Side-chain changes in a minibinder against a DUF47 family protein

The target was a DUF47 family protein from Candidatus Nanopusillus sp., possibly a single domain of it.

Target sequence: MGIMPDIFRIFRGGGKSFEEIKNTTKSSQSVENVILQRINNKIREFEEHIAKIEKLNIKEEMLSNNNLTEEQIKELSEVVSSLNLLLDIFLDIKNYIVEYVKEIQNNPYIPPTQRAEIINTLKTNLYNVKKKIEKTFIEVEFFVEKLNFM

Starting binder sequence: MISRRLRRRFLRIAAEYFRVWVELYELLINALGGSPEDLLDSIDDEELRRFFRDVYEEFREVAREEA

The two are predicted to dock like this:
Amino acid sequence: MGIMPDIFRIFRGGGKSFEEIKNTTKSSQSVENVILQRINNKIREFEEHIAKIEKLNIKEEMLSNNNLTEEQIKELSEVVSSLNLLLDIFLDIKNYIVEYVKEIQNNPYIPPTQRAEIINTLKTNLYNVKKKIEKTFIEVEFFVEKLNFM
Amino acid sequence: MISRRLRRRFLRIAAEYFRVWVELYELLINALGGSPEDLLDSIDDEELRRFFRDVYEEFREVAREEA
Repeated sequence: MGIMPDIFRIFRGGGKSFEEIKNTTKSSQSVENVILQRINNKIREFEEHIAKIEKLNIKEEMLSNNNLTEEQIKELSEVVSSLNLLLDIFLDIKNYIVEYVKEIQNNPYIPPTQRAEIINTLKTNLYNVKKKIEKTFIEVEFFVEKLNFM
Repeated sequence: MISRRLRRRFLRIAAEYFRVWVELYELLINALGGSPEDLLDSIDDEELRRFFRDVYEEFREVAREEA
């Protein structure tokens, strides 16, 4: 199925590409472009970390067992630790987005309609990131609750 | 005992994630001139919404006991 889209790819597919946004705002935008690049890099890091968690994946065979083996419990613990690292990456993304929104809102060369377009595109792109991690949390929660009932 | 500590650790991570998402969506909605009600609508899967609301409420309960 497809690779989870990043902000850079979605900007090209769902609206203006990164280069188009950069060109539109270039007269005042070196700070905004640096922050946007950092956001894109962190989202790439986020996507790579999700892929690693999926490789550690709690297998469906764990769902059919009444008791998890010690190795399965260790693997689940590693997944939970990886979720904590994923949260740290996501917090970095949030902090960079706070900076980016501030710079976009304070840039006099970006008209209000373009500002809204940029923020809506960011919201839409982050929604896809949100769905991926929340699916992972629900899957892990199912196994963690199974341990609680044993 | 290990399983109960693992569950508690997972719930704390999930609750913190939910808090970060609420703050992020609130920022983006406020930047667009939206209202707080728009934040709840941004959680578009009722199963996911219920899951994270329940995790968040459980985390509040745990944090109050630890304070």

All structures and binding outcomes here are computational predictions, and none was measured.

Variant 1 applied L6→H + F10→L + L27→V + F51→L to the starting binder, the initial reference. Binder L6 had rested on target L76, S77, V80 and L147, and F10 on a patch including V80, L83, F137 and V144. L27 had touched target I97 and V98, and F51 had touched I138 and E141. Computed binding went down. The smaller L10 reached only target V140 and V144, and L51 lost I138, so thinner hydrophobic packing may explain the decline.

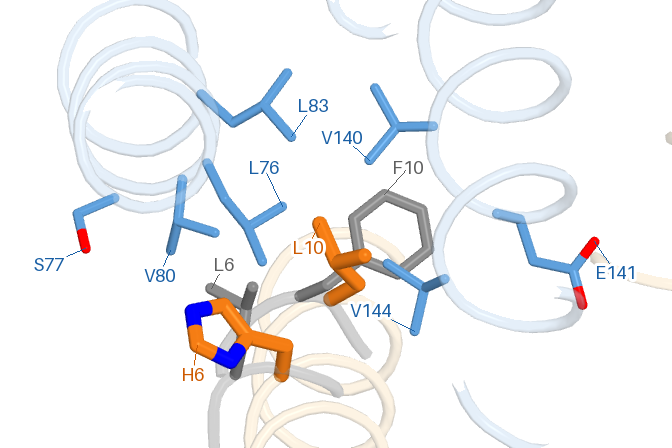
F10→L and L6→H near target L76, V80, L83 and V144, with old side chains gray, new ones orange and target residues blue. The close-ups each come from a single predicted structure, whose polar contacts are dashed; a bond that most other predictions lack is treated as absent in the text.

Variant 2 made the changes S3→R + L6→Y + E16→Q + D44→V. Binder S3 and L6 had shared target L147, E16 had lain against L87, and D44 had hydrogen-bonded to Y127. Computed binding fell sharply, and no reliable complex was predicted. Larger residues at 3 and 6 may have crowded that end of the first helix.

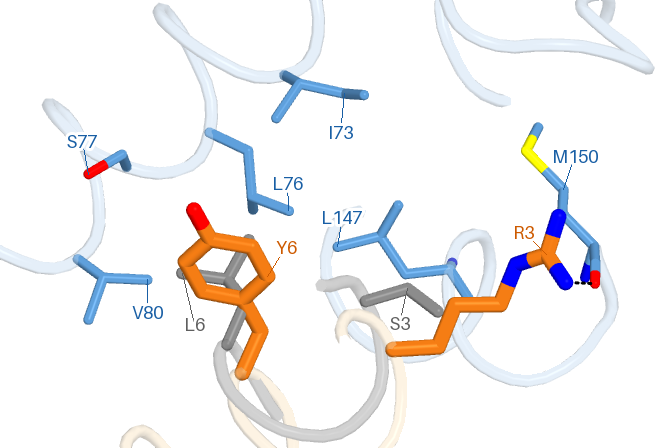
L6→Y and S3→R beside target L76, V80 and L147.

Variant 3 was S3→M + L24→W. Binder S3 had touched target L147, while L24 sat among F90, K94, I97 and L126. Again computed binding dropped steeply. The binder could not be placed with confidence. Tryptophan may be too large for the space leucine filled, although methionine could also be responsible.

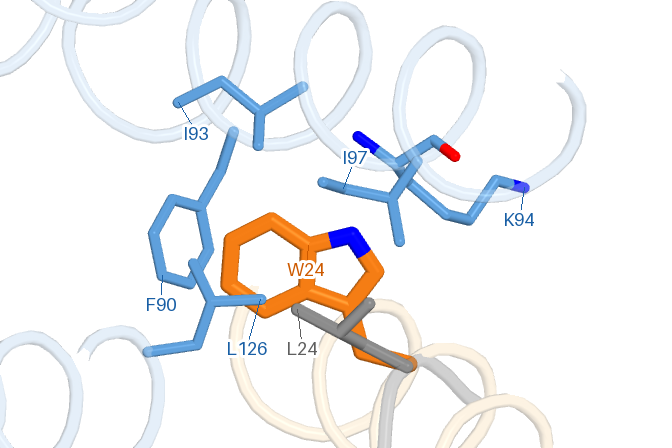
L24→W among target F90, K94, I97 and L126.

Variant 4 combined S42→A + L48→F. Binder S42, in the second helix, had only grazed target Y127, and L48, in the third, had touched E134 and I138. Computed binding went up, and this became the reference. F48 lay against target K130 and E134, with a backbone hydrogen bond to the latter. Binder D45 gained a salt bridge to target K131, though it also neared the like-charged E134, and D44 let go of Y127. An aromatic ring suits the hydrocarbon stem of a lysine, which may have helped along with the new charge pair.

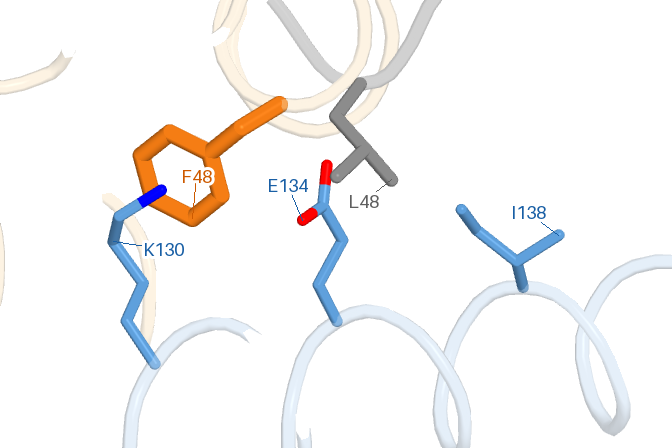
L48→F near target K130, E134 and I138.

Variant 5 introduced F10→Y + A14→G + Y17→I + F51→I. Binder F10, A14, Y17 and F51 had all touched target F137, and Y17 had also hydrogen-bonded to the backbone of L86 and L87. Computed binding rose, so these changes were carried forward. Y10 kept most of the old ring's packing and hydrogen-bonded to target E141, while I17 stayed on L86, L87 and F90. Binder L11 and F18 newly reached target F137 and I133, respectively. Smaller side chains may have let the helix settle differently, but no single change can take the credit.

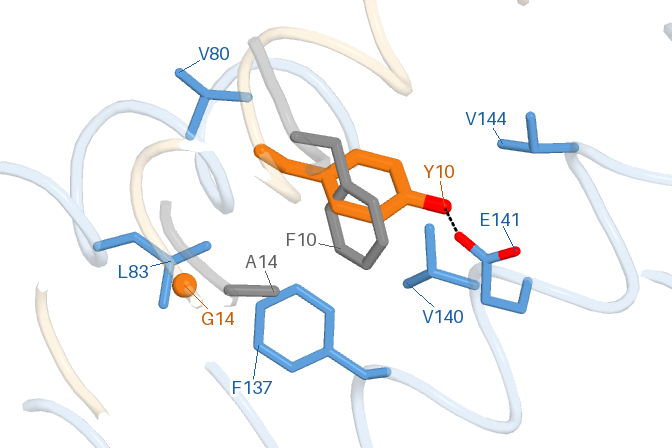
F10→Y and A14→G near target F137, V140, E141 and V144.

Variant 6 tested A42→L + F52→K. In the new reference, binder A42 sat against target Y127 and made a backbone hydrogen bond with K130, and F52 touched F137. The result was a large fall in computed binding, with no dependable binding arrangement. Lysine would put a charge against an aromatic surface, and leucine might not fit where alanine did.

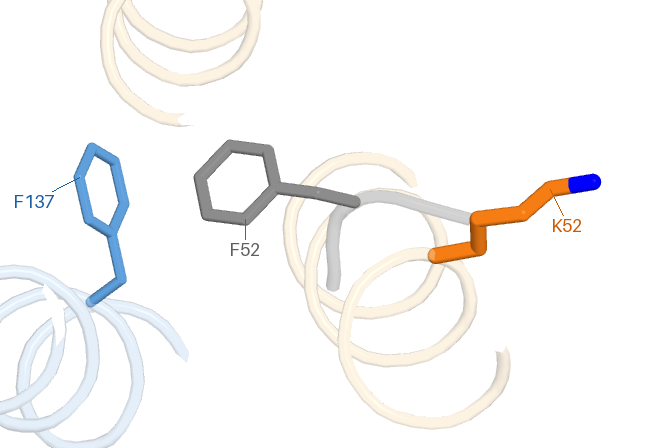
F52→K beside target F137, with the variant superimposed on the reference's pose.

Variant 7 paired V20→A + A63→L. Binder V20 had touched target F90, whereas A63, in the fourth helix, had no lasting target contact. Computed binding went up, making this the reference. A20 still touched F90, and L63 stayed off the target. Binder S3 gained a hydrogen bond to target N148, R7 switched its salt bridge from E141 to E145, and Y10 lost its hydrogen bond to E141. These exchanges do not clearly explain the gain.

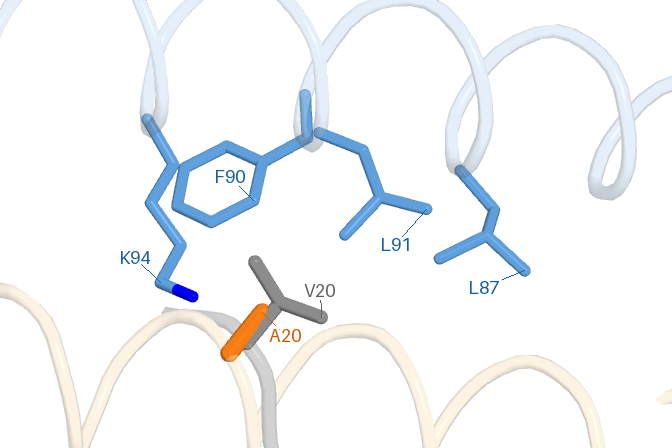
V20→A near target L87, F90, L91 and K94.

Variant 8 carried S3→H + F18→D + Y25→E + L32→D. Besides the hydrogen bond from S3, these positions had supplied broad packing: binder F18 on target K130, I133 and E134, Y25 on K123, L126 and Y127, and L32 on A116, I119, N120 and K123. Computed binding went far down, leaving no credible complex. Carboxylates are costly to bury and probably could not replace this nonpolar surface, even with lysines nearby.

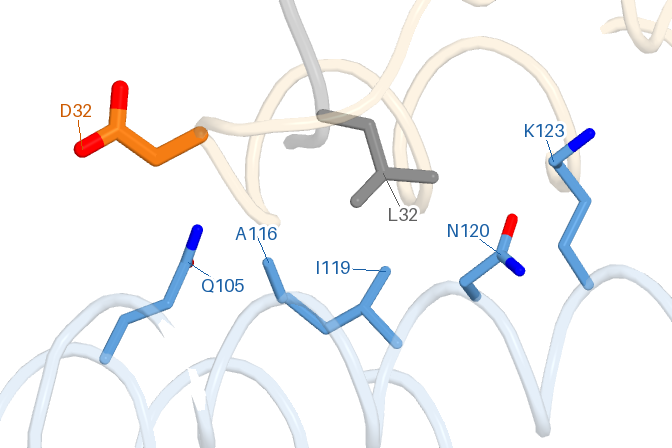
L32→D near target A116, I119, N120 and K123, with the variant overlaid on the reference's pose.

Variant 9 was E16→R + F52→Y, at binder positions touching target L87 and F137, respectively. Computed binding declined. Both new residues kept those partners, so the contacts offer no explanation, although the reversed charge or the added hydroxyl may have carried a cost.

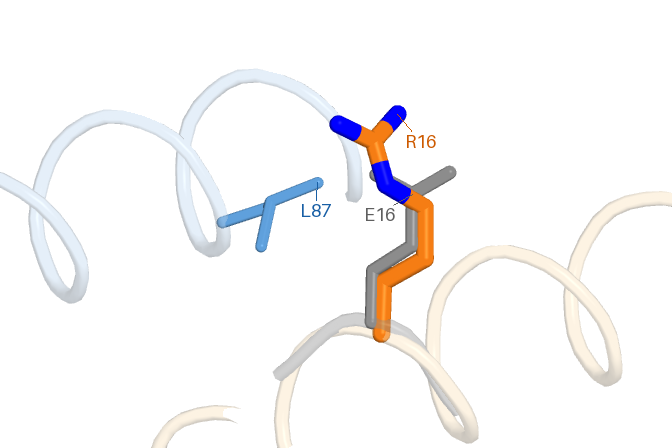
E16→R beside target L87.

Variant 10 combined F18→Y + D41→E. Binder F18 had lain across target K130, I133 and E134, and D41 had no regular partner on the target. Computed binding went down. Yet Y18 kept the packing and added hydrogen bonds to target E134. A new hydrogen bond need not repay the cost of removing a hydroxyl from water, which is one possible reading.

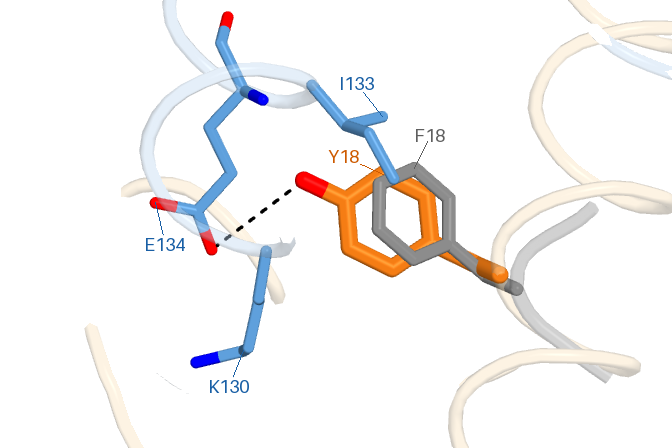
F18→Y against target K130, I133 and E134.

Variant 11 used F18→Y + V55→H, joining the same change at the target's I133 patch to one at a fourth-helix valine that made no stable target contact. This time computed binding fell a long way. Y18 only brushed target K130, H55 scarcely reached E145, and binder F48 lost K130. Weakened packing around that lysine probably contributed.

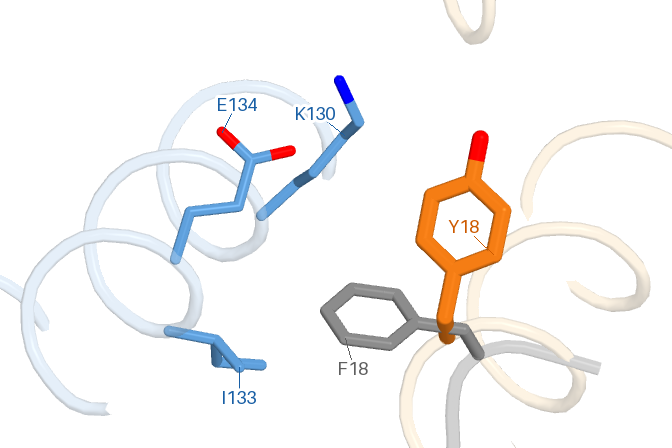
F18→Y near target K130, I133 and E134.

Variant 12 brought together I13→T + E16→I + A42→T + I51→D. Binder I13 had touched target L83 and N84, E16 had touched L87, and A42 and I51 had rested on Y127 and I138, respectively. Computed binding dropped substantially. T13 hydrogen-bonded to target N84 and I16 stayed on L87, but T42 came away from the target and D51 left I138. The loss of support from the second and third helices may have outweighed the new bond.

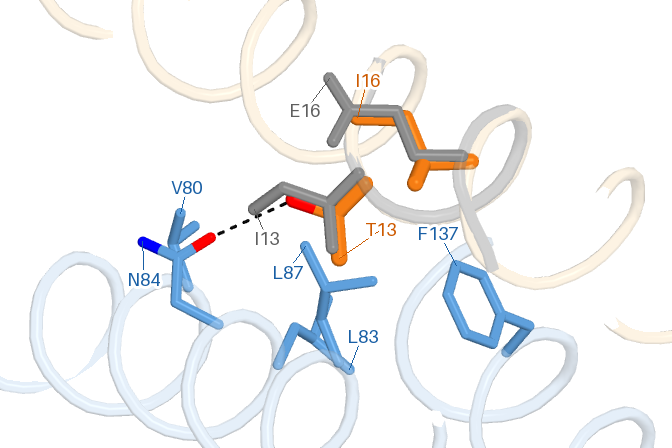
I13→T and E16→I near target L83, N84 and L87.

Variant 13 made the changes L27→E + F52→Y, where binder L27 had touched target V98 and F52 had touched F137. Down went computed binding. Y52 retained its partner, but E27 hardly met V98, consistent with a charged group being a poor match for valine.

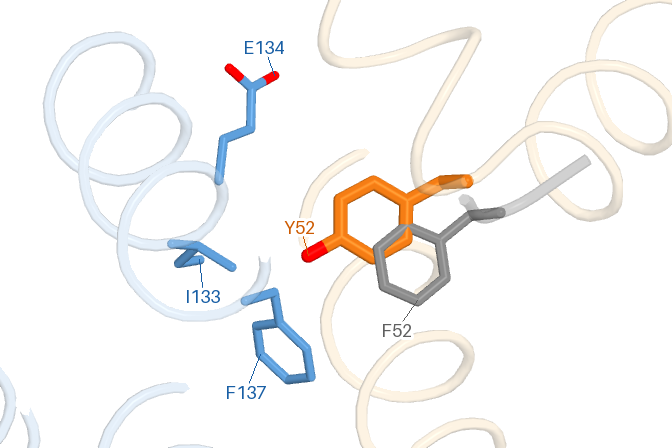
F52→Y near target I133, E134 and F137.

Variant 14 was L6→Q + E16→D + I17→L + L28→F. Binder L6 had contacted target L76, V80 and V144, and E16 had contacted L87. I17 had covered target L86, L87, I133 and F137, and L28 had covered I119, L122 and K123. Computed binding went down markedly. F28 reached further, to target I97 and L126, but Q6 traded its hydrophobic packing for a hydrogen bond to S77, and binder F18 lost target K130 and I133. Those losses plausibly mattered more than the extra reach.

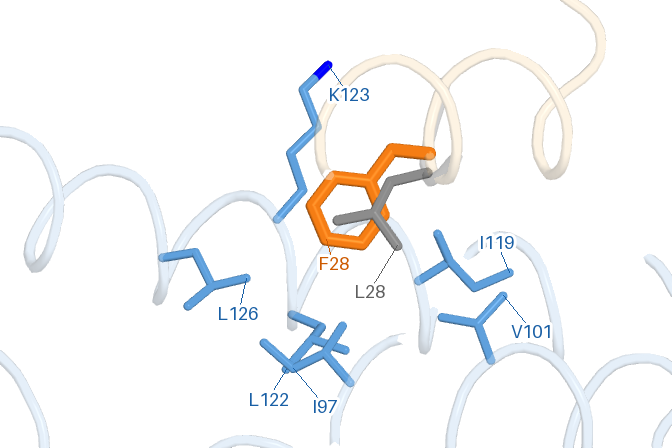
L28→F among target I97, I119, L122, K123 and L126.

Variant 15 paired F18→Y + D54→E. Binder F18 had packed on target K130, I133 and E134, while D54 had no persistent target contact. Computed binding fell heavily. The binder shifted position, neither new residue held the target, and the salt bridge from binder R7 to target E145 disappeared. The hydroxyl may have unsettled the fit, though a role for E54 cannot be excluded.

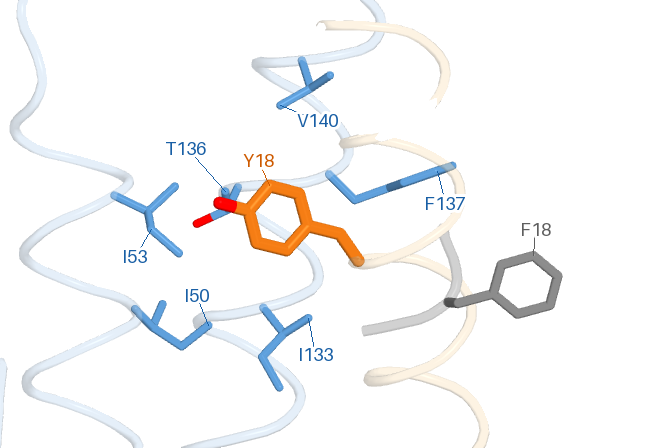
F18→Y with target I133, T136, F137 and V140, and the old binder superimposed on the new pose.

Variant 16 combined F18→Y + L27→E, altering the binder's contacts with the target's I133 patch and V98. A steep decrease in computed binding followed. The binder again moved, and Y18 lost steady contact. E27 stayed on V98 and formed a salt bridge with target K102, which apparently could not offset the disturbance.

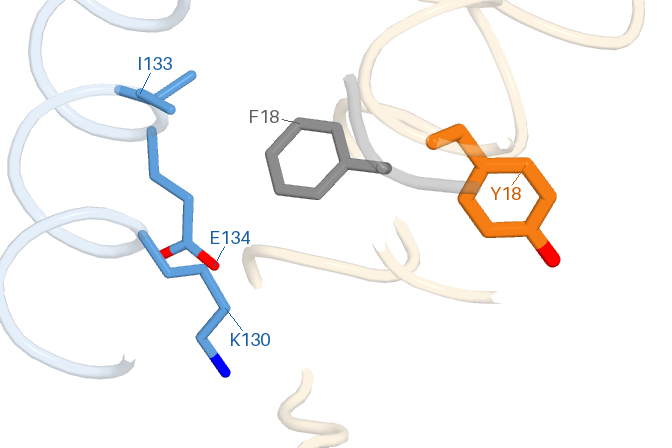
F18→Y with target K130, I133 and E134.

Variant 17 tested E16→R + L27→E, at the binder residues lying on target L87 and V98. Computed binding went down by a wide margin. R16 kept L87, but E27 made only glancing contact with V98, and binder S3 and F18 lost target N148 and K130, respectively. The two charge changes may have disturbed how the long helix sat.

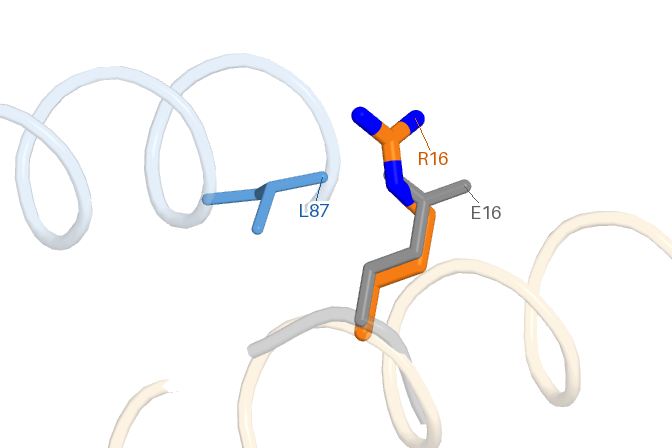
E16→R next to target L87.

Variant 18 was L27→E + V55→H. Binder L27 had rested on target V98, and V55 had been without a steady target partner. Computed binding sank considerably. E27 still touched V98 and H55 hydrogen-bonded to target E145, while binder I17 lost target L87. These contacts explain the size of the fall poorly, but glutamate at 27 had now accompanied a decline in every pairing.

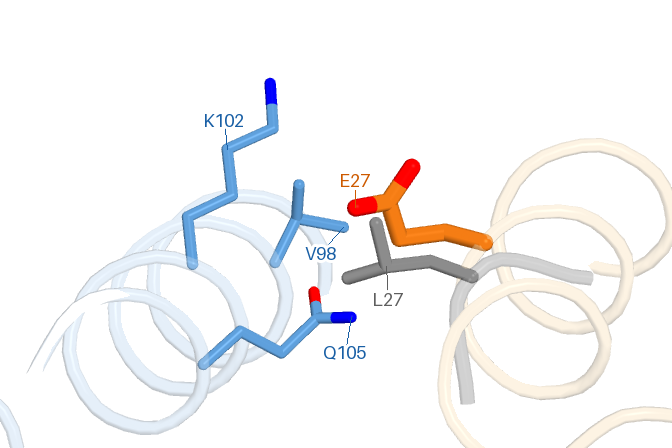
L27→E near target V98, K102 and Q105.

The best design was variant 7, whose computed binding was far above that of the start and whose interface was predicted with confidence. It carried F10→Y + A14→G + Y17→I + V20→A + S42→A + L48→F + F51→I + A63→L.

Final binder sequence: MISRRLRRRYLRIGAEIFRAWVELYELLINALGGSPEDLLDAIDDEEFRRIFRDVYEEFREVLREEA

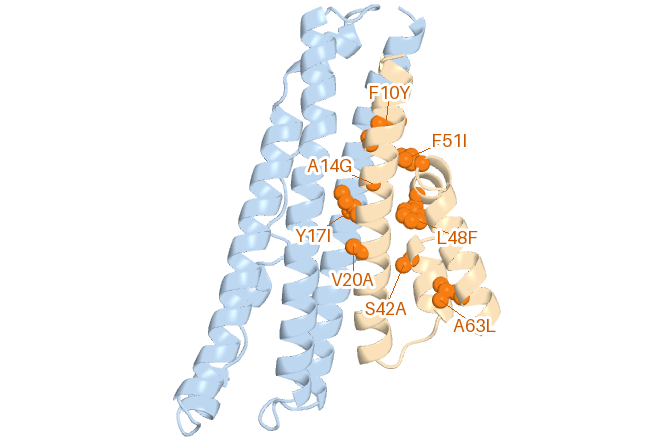
The final complex, with the target pale blue, the binder pale orange and side chains that differ from the start as orange spheres.

For this target, the predictions favor a long binder helix with a largely hydrophobic face. It carries leucine at 6 against target L76 and V80, an aromatic ring at 10 against F137 and V144, and isoleucines at 13 and 17 along L83 to L87. Phenylalanine at 18 covers target I133, a small residue at 20 meets F90, and W21, Y25 and leucines at 24, 27, 28 and 32 continue the packing toward V98 and I119. Alongside, binder A42, F48, I51 and F52 meet target Y127, K130, I138 and F137, respectively. Salt bridges flank this surface, from binder R7, E23, D45 and R50 to target E145, K94, K130/K131 and E141, in that order.

The predictions disfavor larger residues at binder positions 3, 24 and 42, polar or charged replacements at 6, 27 and 51, and even an added hydroxyl at 18 or 52. Because changes were always made in groups, these preferences are inferences, firmest where they recurred. Overall, preserving nonpolar packing was a better guide to computed binding than adding a hydrogen bond or salt bridge.